# Nanobody substitutions against a YolD-like family protein

Burying a hydrophobic side chain favors association, but burying a charged one is costly unless it finds a polar partner. The YolD-like family protein of *Schinkia azotoformans* posed both problems at once, with glutamates set among nonpolar residues in a surface of helix and strand. All structures and outcomes described here were computational predictions, and none was tested experimentally.

Target sequence: MIKDRGTKKWVAMMLPEHVGMVKQSWKDAEKLPKPILDEQALEEIERSILEANETKSELIITYWENGAFKNIIGHVHSIITHQKAIRIEDKFEMRHTVKFSDIIDIRLN

Starting nanobody: QVQLVESGGGLVQPGRSLRLSCAASGYTGSFLQMAWYRQAPGKQRELVASIFSGGNTYYADSVKGRFTISRDNGKNTVYLQMNSLKPEDTAVYYCNVGINGYWGQGTQVTVSS

Residues were numbered sequentially along each chain, without an antibody numbering scheme. Every substitution was in the nanobody, and each mutant was compared with the working design, the best obtained so far. The starting nanobody could not be placed reliably on the target.

## S30I

S30I, in CDR1, left predicted binding essentially unchanged and was not kept. Neither the small polar serine nor the hydrophobic isoleucine gave a dependable pose from which to read contacts.

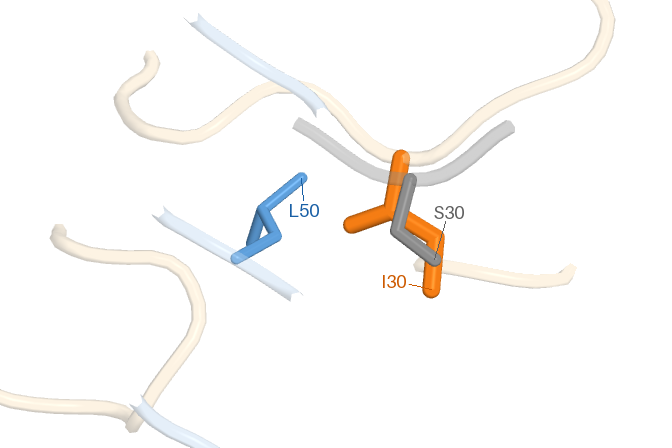
S30I near target L50, with the old side chain gray, the new one orange and target residues blue, as in all close-ups. Here and below, any dashes link polar atoms that lie close in one sampled model; a bond that most other predictions lack is treated as absent in the text.

## Y102F

Y102F, in CDR3, was predicted to weaken binding and was dropped. It removed a hydroxyl while preserving the ring, but with both poses uncertain, no contact explained the loss.

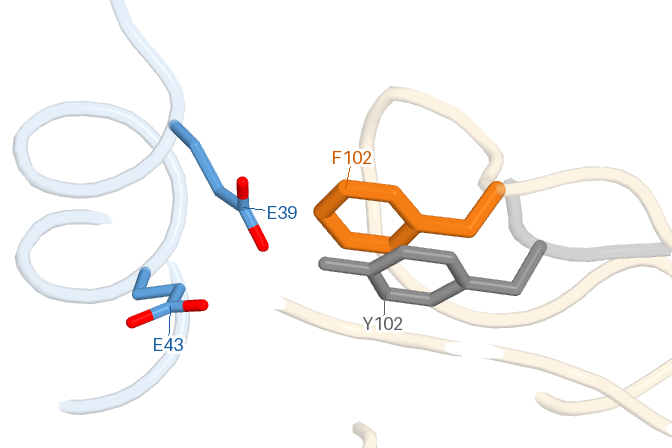
Y102F with target E39 and E43.

## Y27R, S50K, I99T and Y102L

Together, Y27R, S50K, I99T and Y102L made the nanobody less likely to bind, by the model. Spread over all three CDRs, they added positive charge and removed aromatic rings. The pose remained unresolved, and the set was discarded without any one member being implicated.

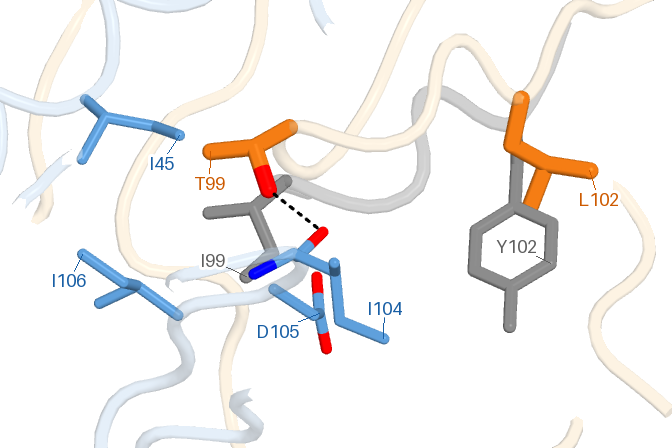
I99T and Y102L with target I45, I104, D105 and I106, the old binder laid onto the new pose.

## F52L

F52L, in CDR2, was predicted to strengthen binding and became the working design. A defined pose emerged, with the leucine against the target's strand residue I79. A smaller, more flexible hydrophobic side chain may have fitted there more easily than the ring.

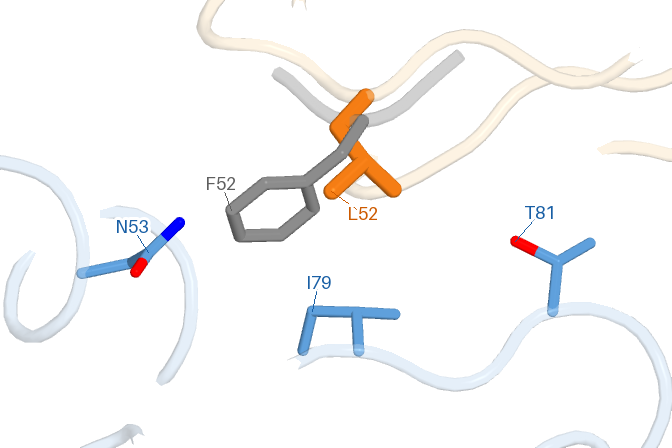
F52L with target N53, I79 and T81.

## G98P

G98P, in CDR3, sharply weakened predicted binding and was rejected. The glycine had only grazed target E46, yet the mutant had no reliable pose. Proline restricts the backbone, and the loop may not have accommodated that in this sequence context.

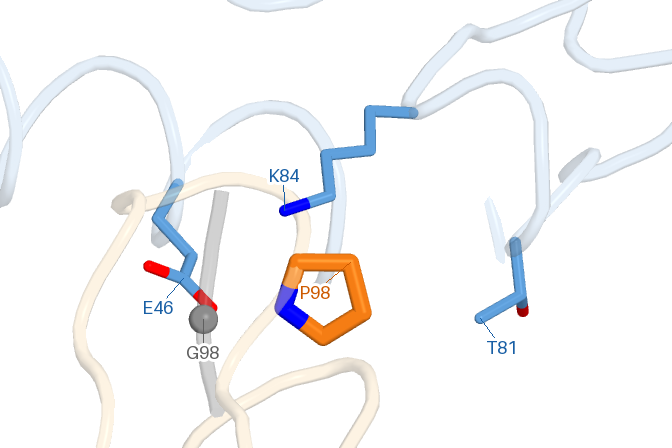
G98P with target E46, T81 and K84, the mutant laid onto the earlier design's pose.

## L32I

With L32I, in CDR1, the model judged binding less likely, so leucine stayed. It had packed against target E46, I49, L50, I79 and F100, while its backbone hydrogen-bonded to E46. With isoleucine the pose became uncertain. Since the two are isomers, branching close to the backbone probably suited this patch poorly.

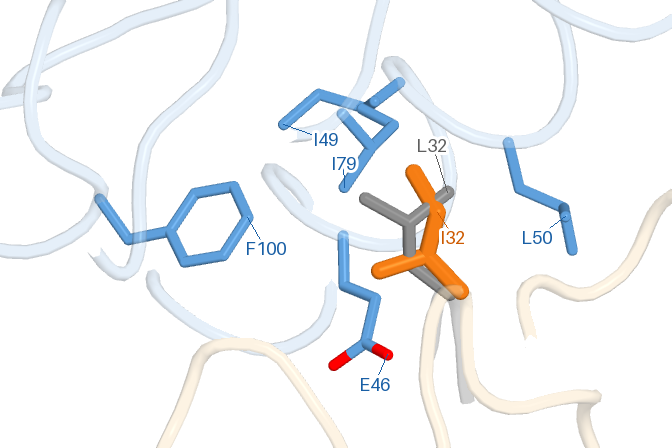
L32I with target E46, I49, L50, I79 and F100.

## S53H

S53H, in CDR2, improved predicted binding and was carried forward. Serine had scarcely reached target L50, whereas histidine packed against it and hydrogen-bonded to target E54. A polar ring appeared well suited to this boundary between hydrophobic and acidic surface.

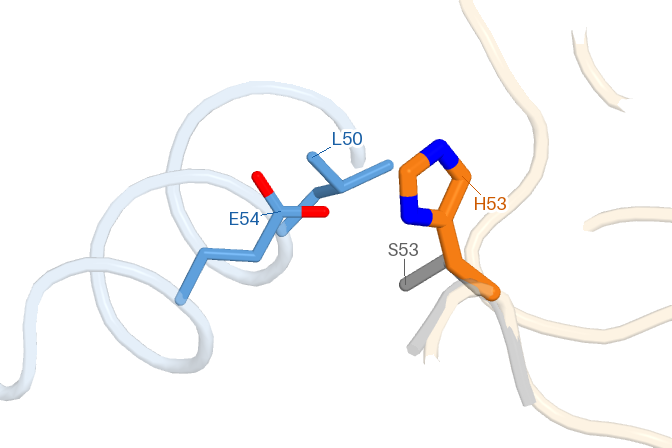
S53H with target L50 and E54.

## N96Y

N96Y, at the base of CDR3, was adopted because it was predicted to strengthen binding. Asparagine had made no lasting contact, but tyrosine lay against target K84, whose long side chain can support an aromatic ring. Elsewhere, target F100 exchanged binder L32 for binder N100, binder I99 left target I45, and binder Y27 lost its hydrogen bond to target E46. The gain thus accompanied a wider adjustment.

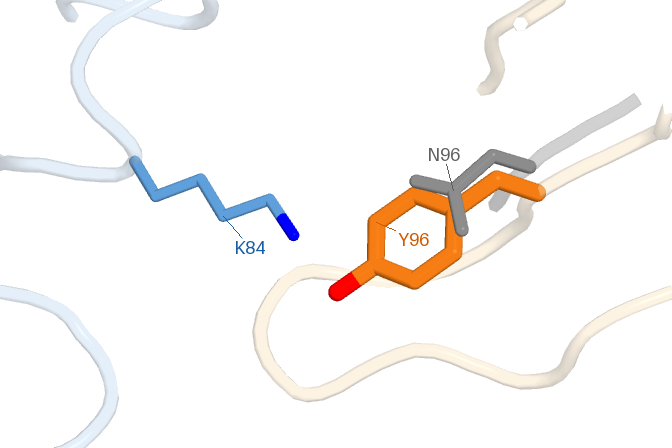
N96Y with target K84.

## Y58I

Y58I, in CDR2, made binding far less likely in the model and was discarded. Tyrosine had rested on target H82, and isoleucine found no steady partner, suggesting that the ring's reach mattered. Binder I99 regained target I45, but binder Q33, N100 and Y102 lost their packing against target T81, F100 and E39, respectively.

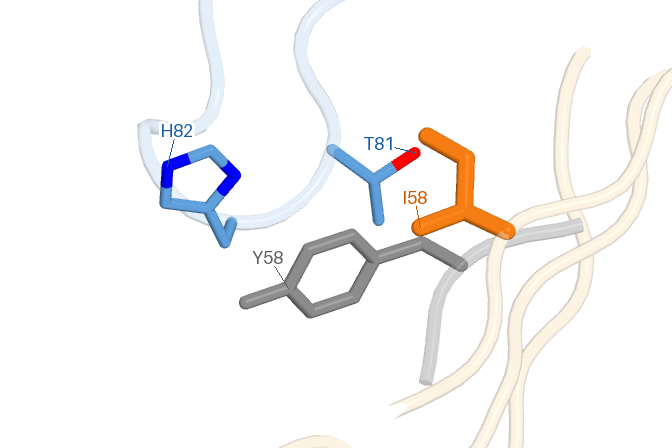
Y58I with target T81 and H82.

## Y96P

A large predicted weakening followed Y96P, and tyrosine was retained. The ring that had met target K84 was gone, and the pose was no longer dependable. Asparagine had supported a pose without that contact, so proline probably also disturbed the backbone leading into CDR3.

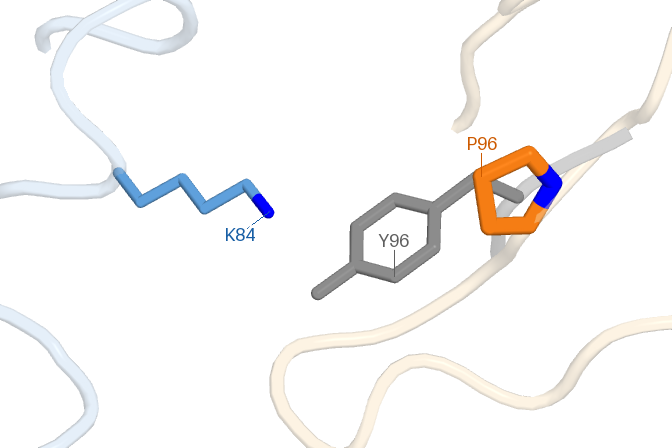
Y96P with target K84.

## Q33F

Q33F, in CDR1, was predicted to strengthen binding and entered the working design. Phenylalanine preserved glutamine's packing on target T81 and also reached target F100, plausibly extending the hydrophobic core. Binder L32 recovered target F100, binder I99 recovered target I45, and binder Y27 again hydrogen-bonded to target E46. In exchange, binder N100 left target F100, and binder Y102 lost a hydrogen bond to target E43.

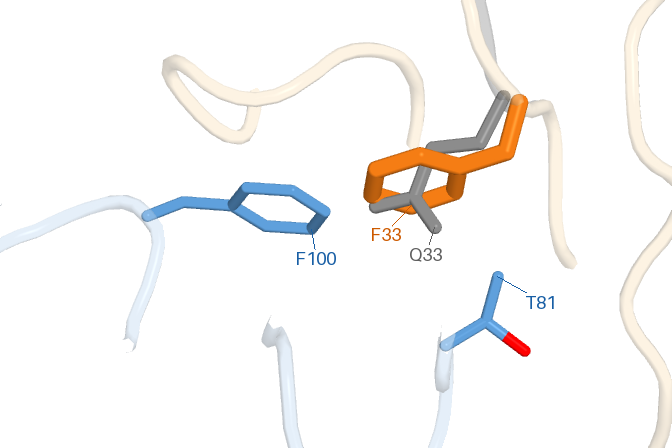
Q33F with target T81 and F100.

## G98P in the F33 background

Introduced into the updated working design, G98P again made binding much less likely, by the model, and was rejected. Glycine's marginal contact with target E46 could hardly explain the loss of a defined pose, which pointed once more to loop conformation.

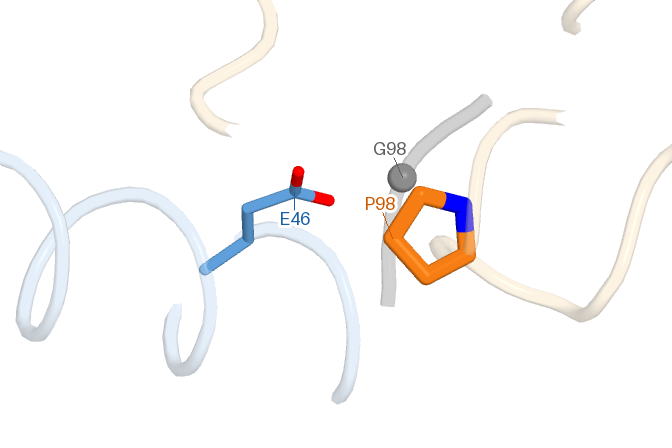
G98P with target E46, the mutant laid onto the earlier design's pose.

## L32F, F33N, H53I and Y96N

The combination of L32F, F33N, H53I and Y96N was predicted to weaken binding severely and was set aside. It altered the hydrophobic pair facing target F100, removed the hydrogen-bonding partner of target E54 and withdrew the ring from target K84. No reliable pose remained, and the individual effects could not be separated.

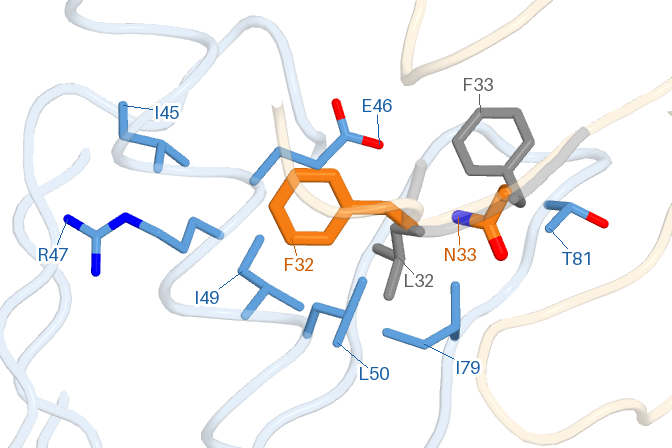
L32F and F33N with target I45, E46, R47, I49, L50, I79 and T81, the mutant laid onto the earlier design's pose.

## H53S

The reversion H53S greatly reduced the modelled likelihood of binding, so histidine stayed. Serine only brushed target L50 and made no hydrogen bond to target E54, while binder Y27 lost its bond to target E46. This supported the inference that position 53 benefited from both bulk and polarity.

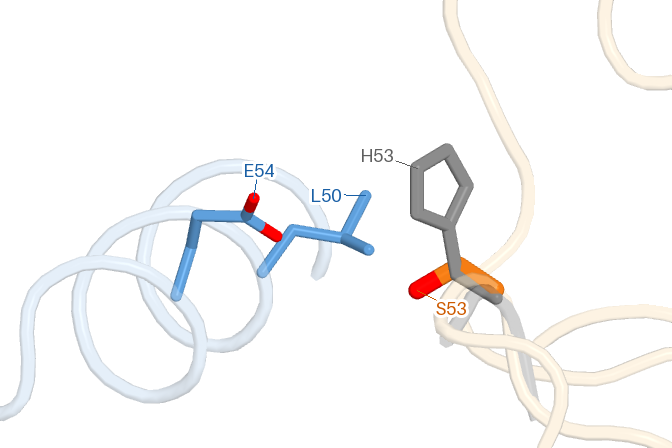
H53S with target L50 and E54.

## N100R

N100R, in CDR3, made no appreciable difference to predicted binding and was not adopted. Arginine kept asparagine's packing on target L42, added packing on target E43 and formed a salt bridge with target E39. The cost of desolvating the charges, or the loss of binder Y27's hydrogen bond to target E46, may have offset these gains.

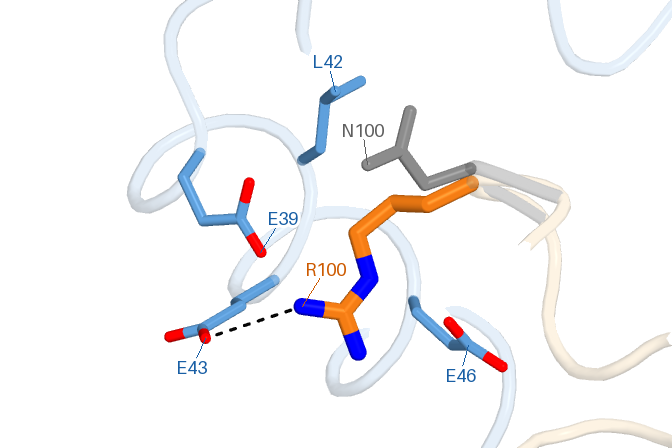
N100R with target E39, L42, E43 and E46.

## F31V, S50L, I99Y and Y102R

F31V, S50L, I99Y and Y102R together left the nanobody far less likely to bind, by the model, and were dropped. F31 had been peripheral, but binder S50 and Y102 had hydrogen-bonded to target T81 and E39, respectively, and I99 had packed on target I45, E46 and F100. The mutant could not be placed with confidence, and no single cause was isolated.

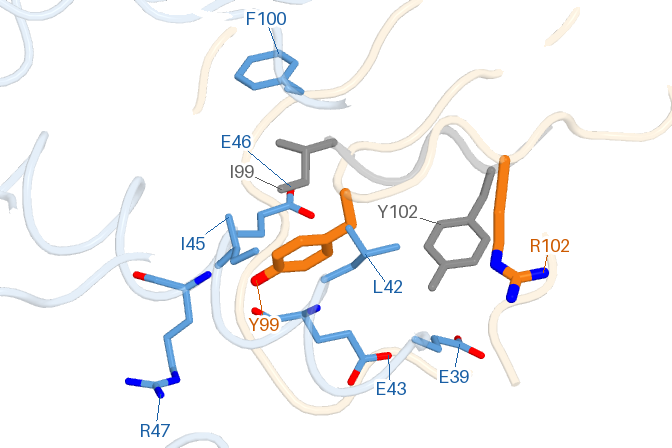
I99Y and Y102R with target E39, L42, E43, I45, E46, R47 and F100, the mutant laid onto the earlier design's pose.

## I99V

I99V, in CDR3, was predicted to weaken binding and was not kept. Valine preserved the backbone hydrogen bond to target E46 and the packing on E46 and F100, but no longer reached target I45. Being one carbon shorter, it probably left that hydrophobic surface underfilled.

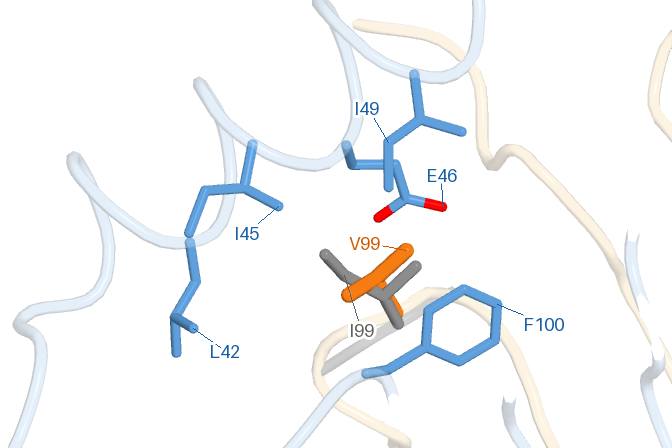
I99V with target L42, I45, E46, I49 and F100.

## T28S, S30N, G98P and N100R

Combining T28S, S30N, G98P and N100R strengthened predicted binding and gave a new working design. In CDR1, position 28 still lacked a steady contact, and position 30 still only skimmed target E46 and L50. In CDR3, proline now packed on target F100, while arginine lay along target E39, L42 and E43 and formed salt bridges with E39 and E46. Binder F33 gained target I79, and binder I99 gained target L42. Hydrogen bonds were lost from binder Y27 and the I99 backbone to target E46, and from binder H53 to target E54.

On the same background, G98P alone had been strongly unfavorable and N100R alone neutral. The substitutions therefore appeared interdependent, perhaps through a rearranged CDR3, and none could be credited individually.

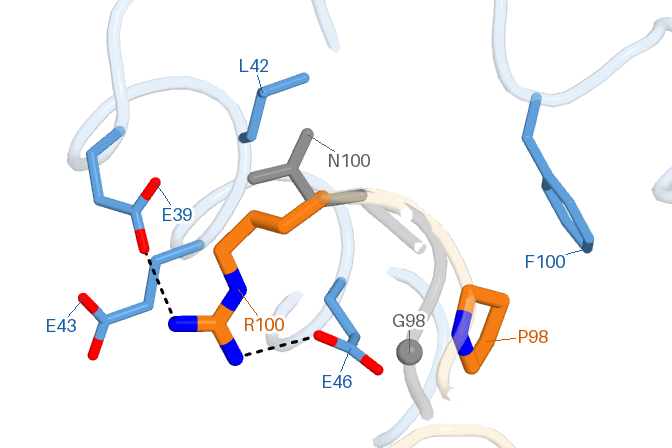
N100R and G98P with target E39, L42, E43, E46 and F100.

## The resulting design

That mutant was the best overall, with a confidently modelled interface and a far greater predicted likelihood of binding than the starting nanobody. It carried T28S, S30N, Q33F, F52L, S53H, N96Y, G98P and N100R.

Final nanobody: QVQLVESGGGLVQPGRSLRLSCAASGYSGNFLFMAWYRQAPGKQRELVASILHGGNTYYADSVKGRFTISRDNGKNTVYLQMNSLKPEDTAVYYCYVPIRGYWGQGTQVTVSS

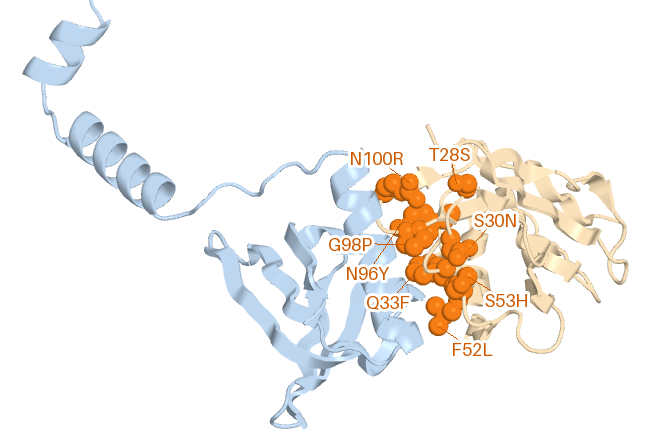
The final complex, with the target pale blue, the binder pale orange and side chains that differ from the start as orange spheres.

## What the predictions favored

The predictions favored well-fitted hydrophobic side chains over the target's I45, I49, L50, I79 and F100, supplied by leucine at binder positions 32 and 52, phenylalanine at 33 and isoleucine at 99. Around this core they favored polar rings: binder H53 against target L50, Y58 against target H82 and Y96 against target K84.

Binder S50 and Y102 provided hydrogen bonds to target T81 and E39, and framework L47 packed on target T81 and H82, although these contacts were not tested singly. Arginine at binder position 100 complemented the target's glutamates, but featured in a predicted gain only alongside P98, S28 and N30.

The changes to avoid, by the model, were isoleucine at binder position 32, smaller side chains at 53, 58 or 99, proline at 96, and proline at 98 on its own.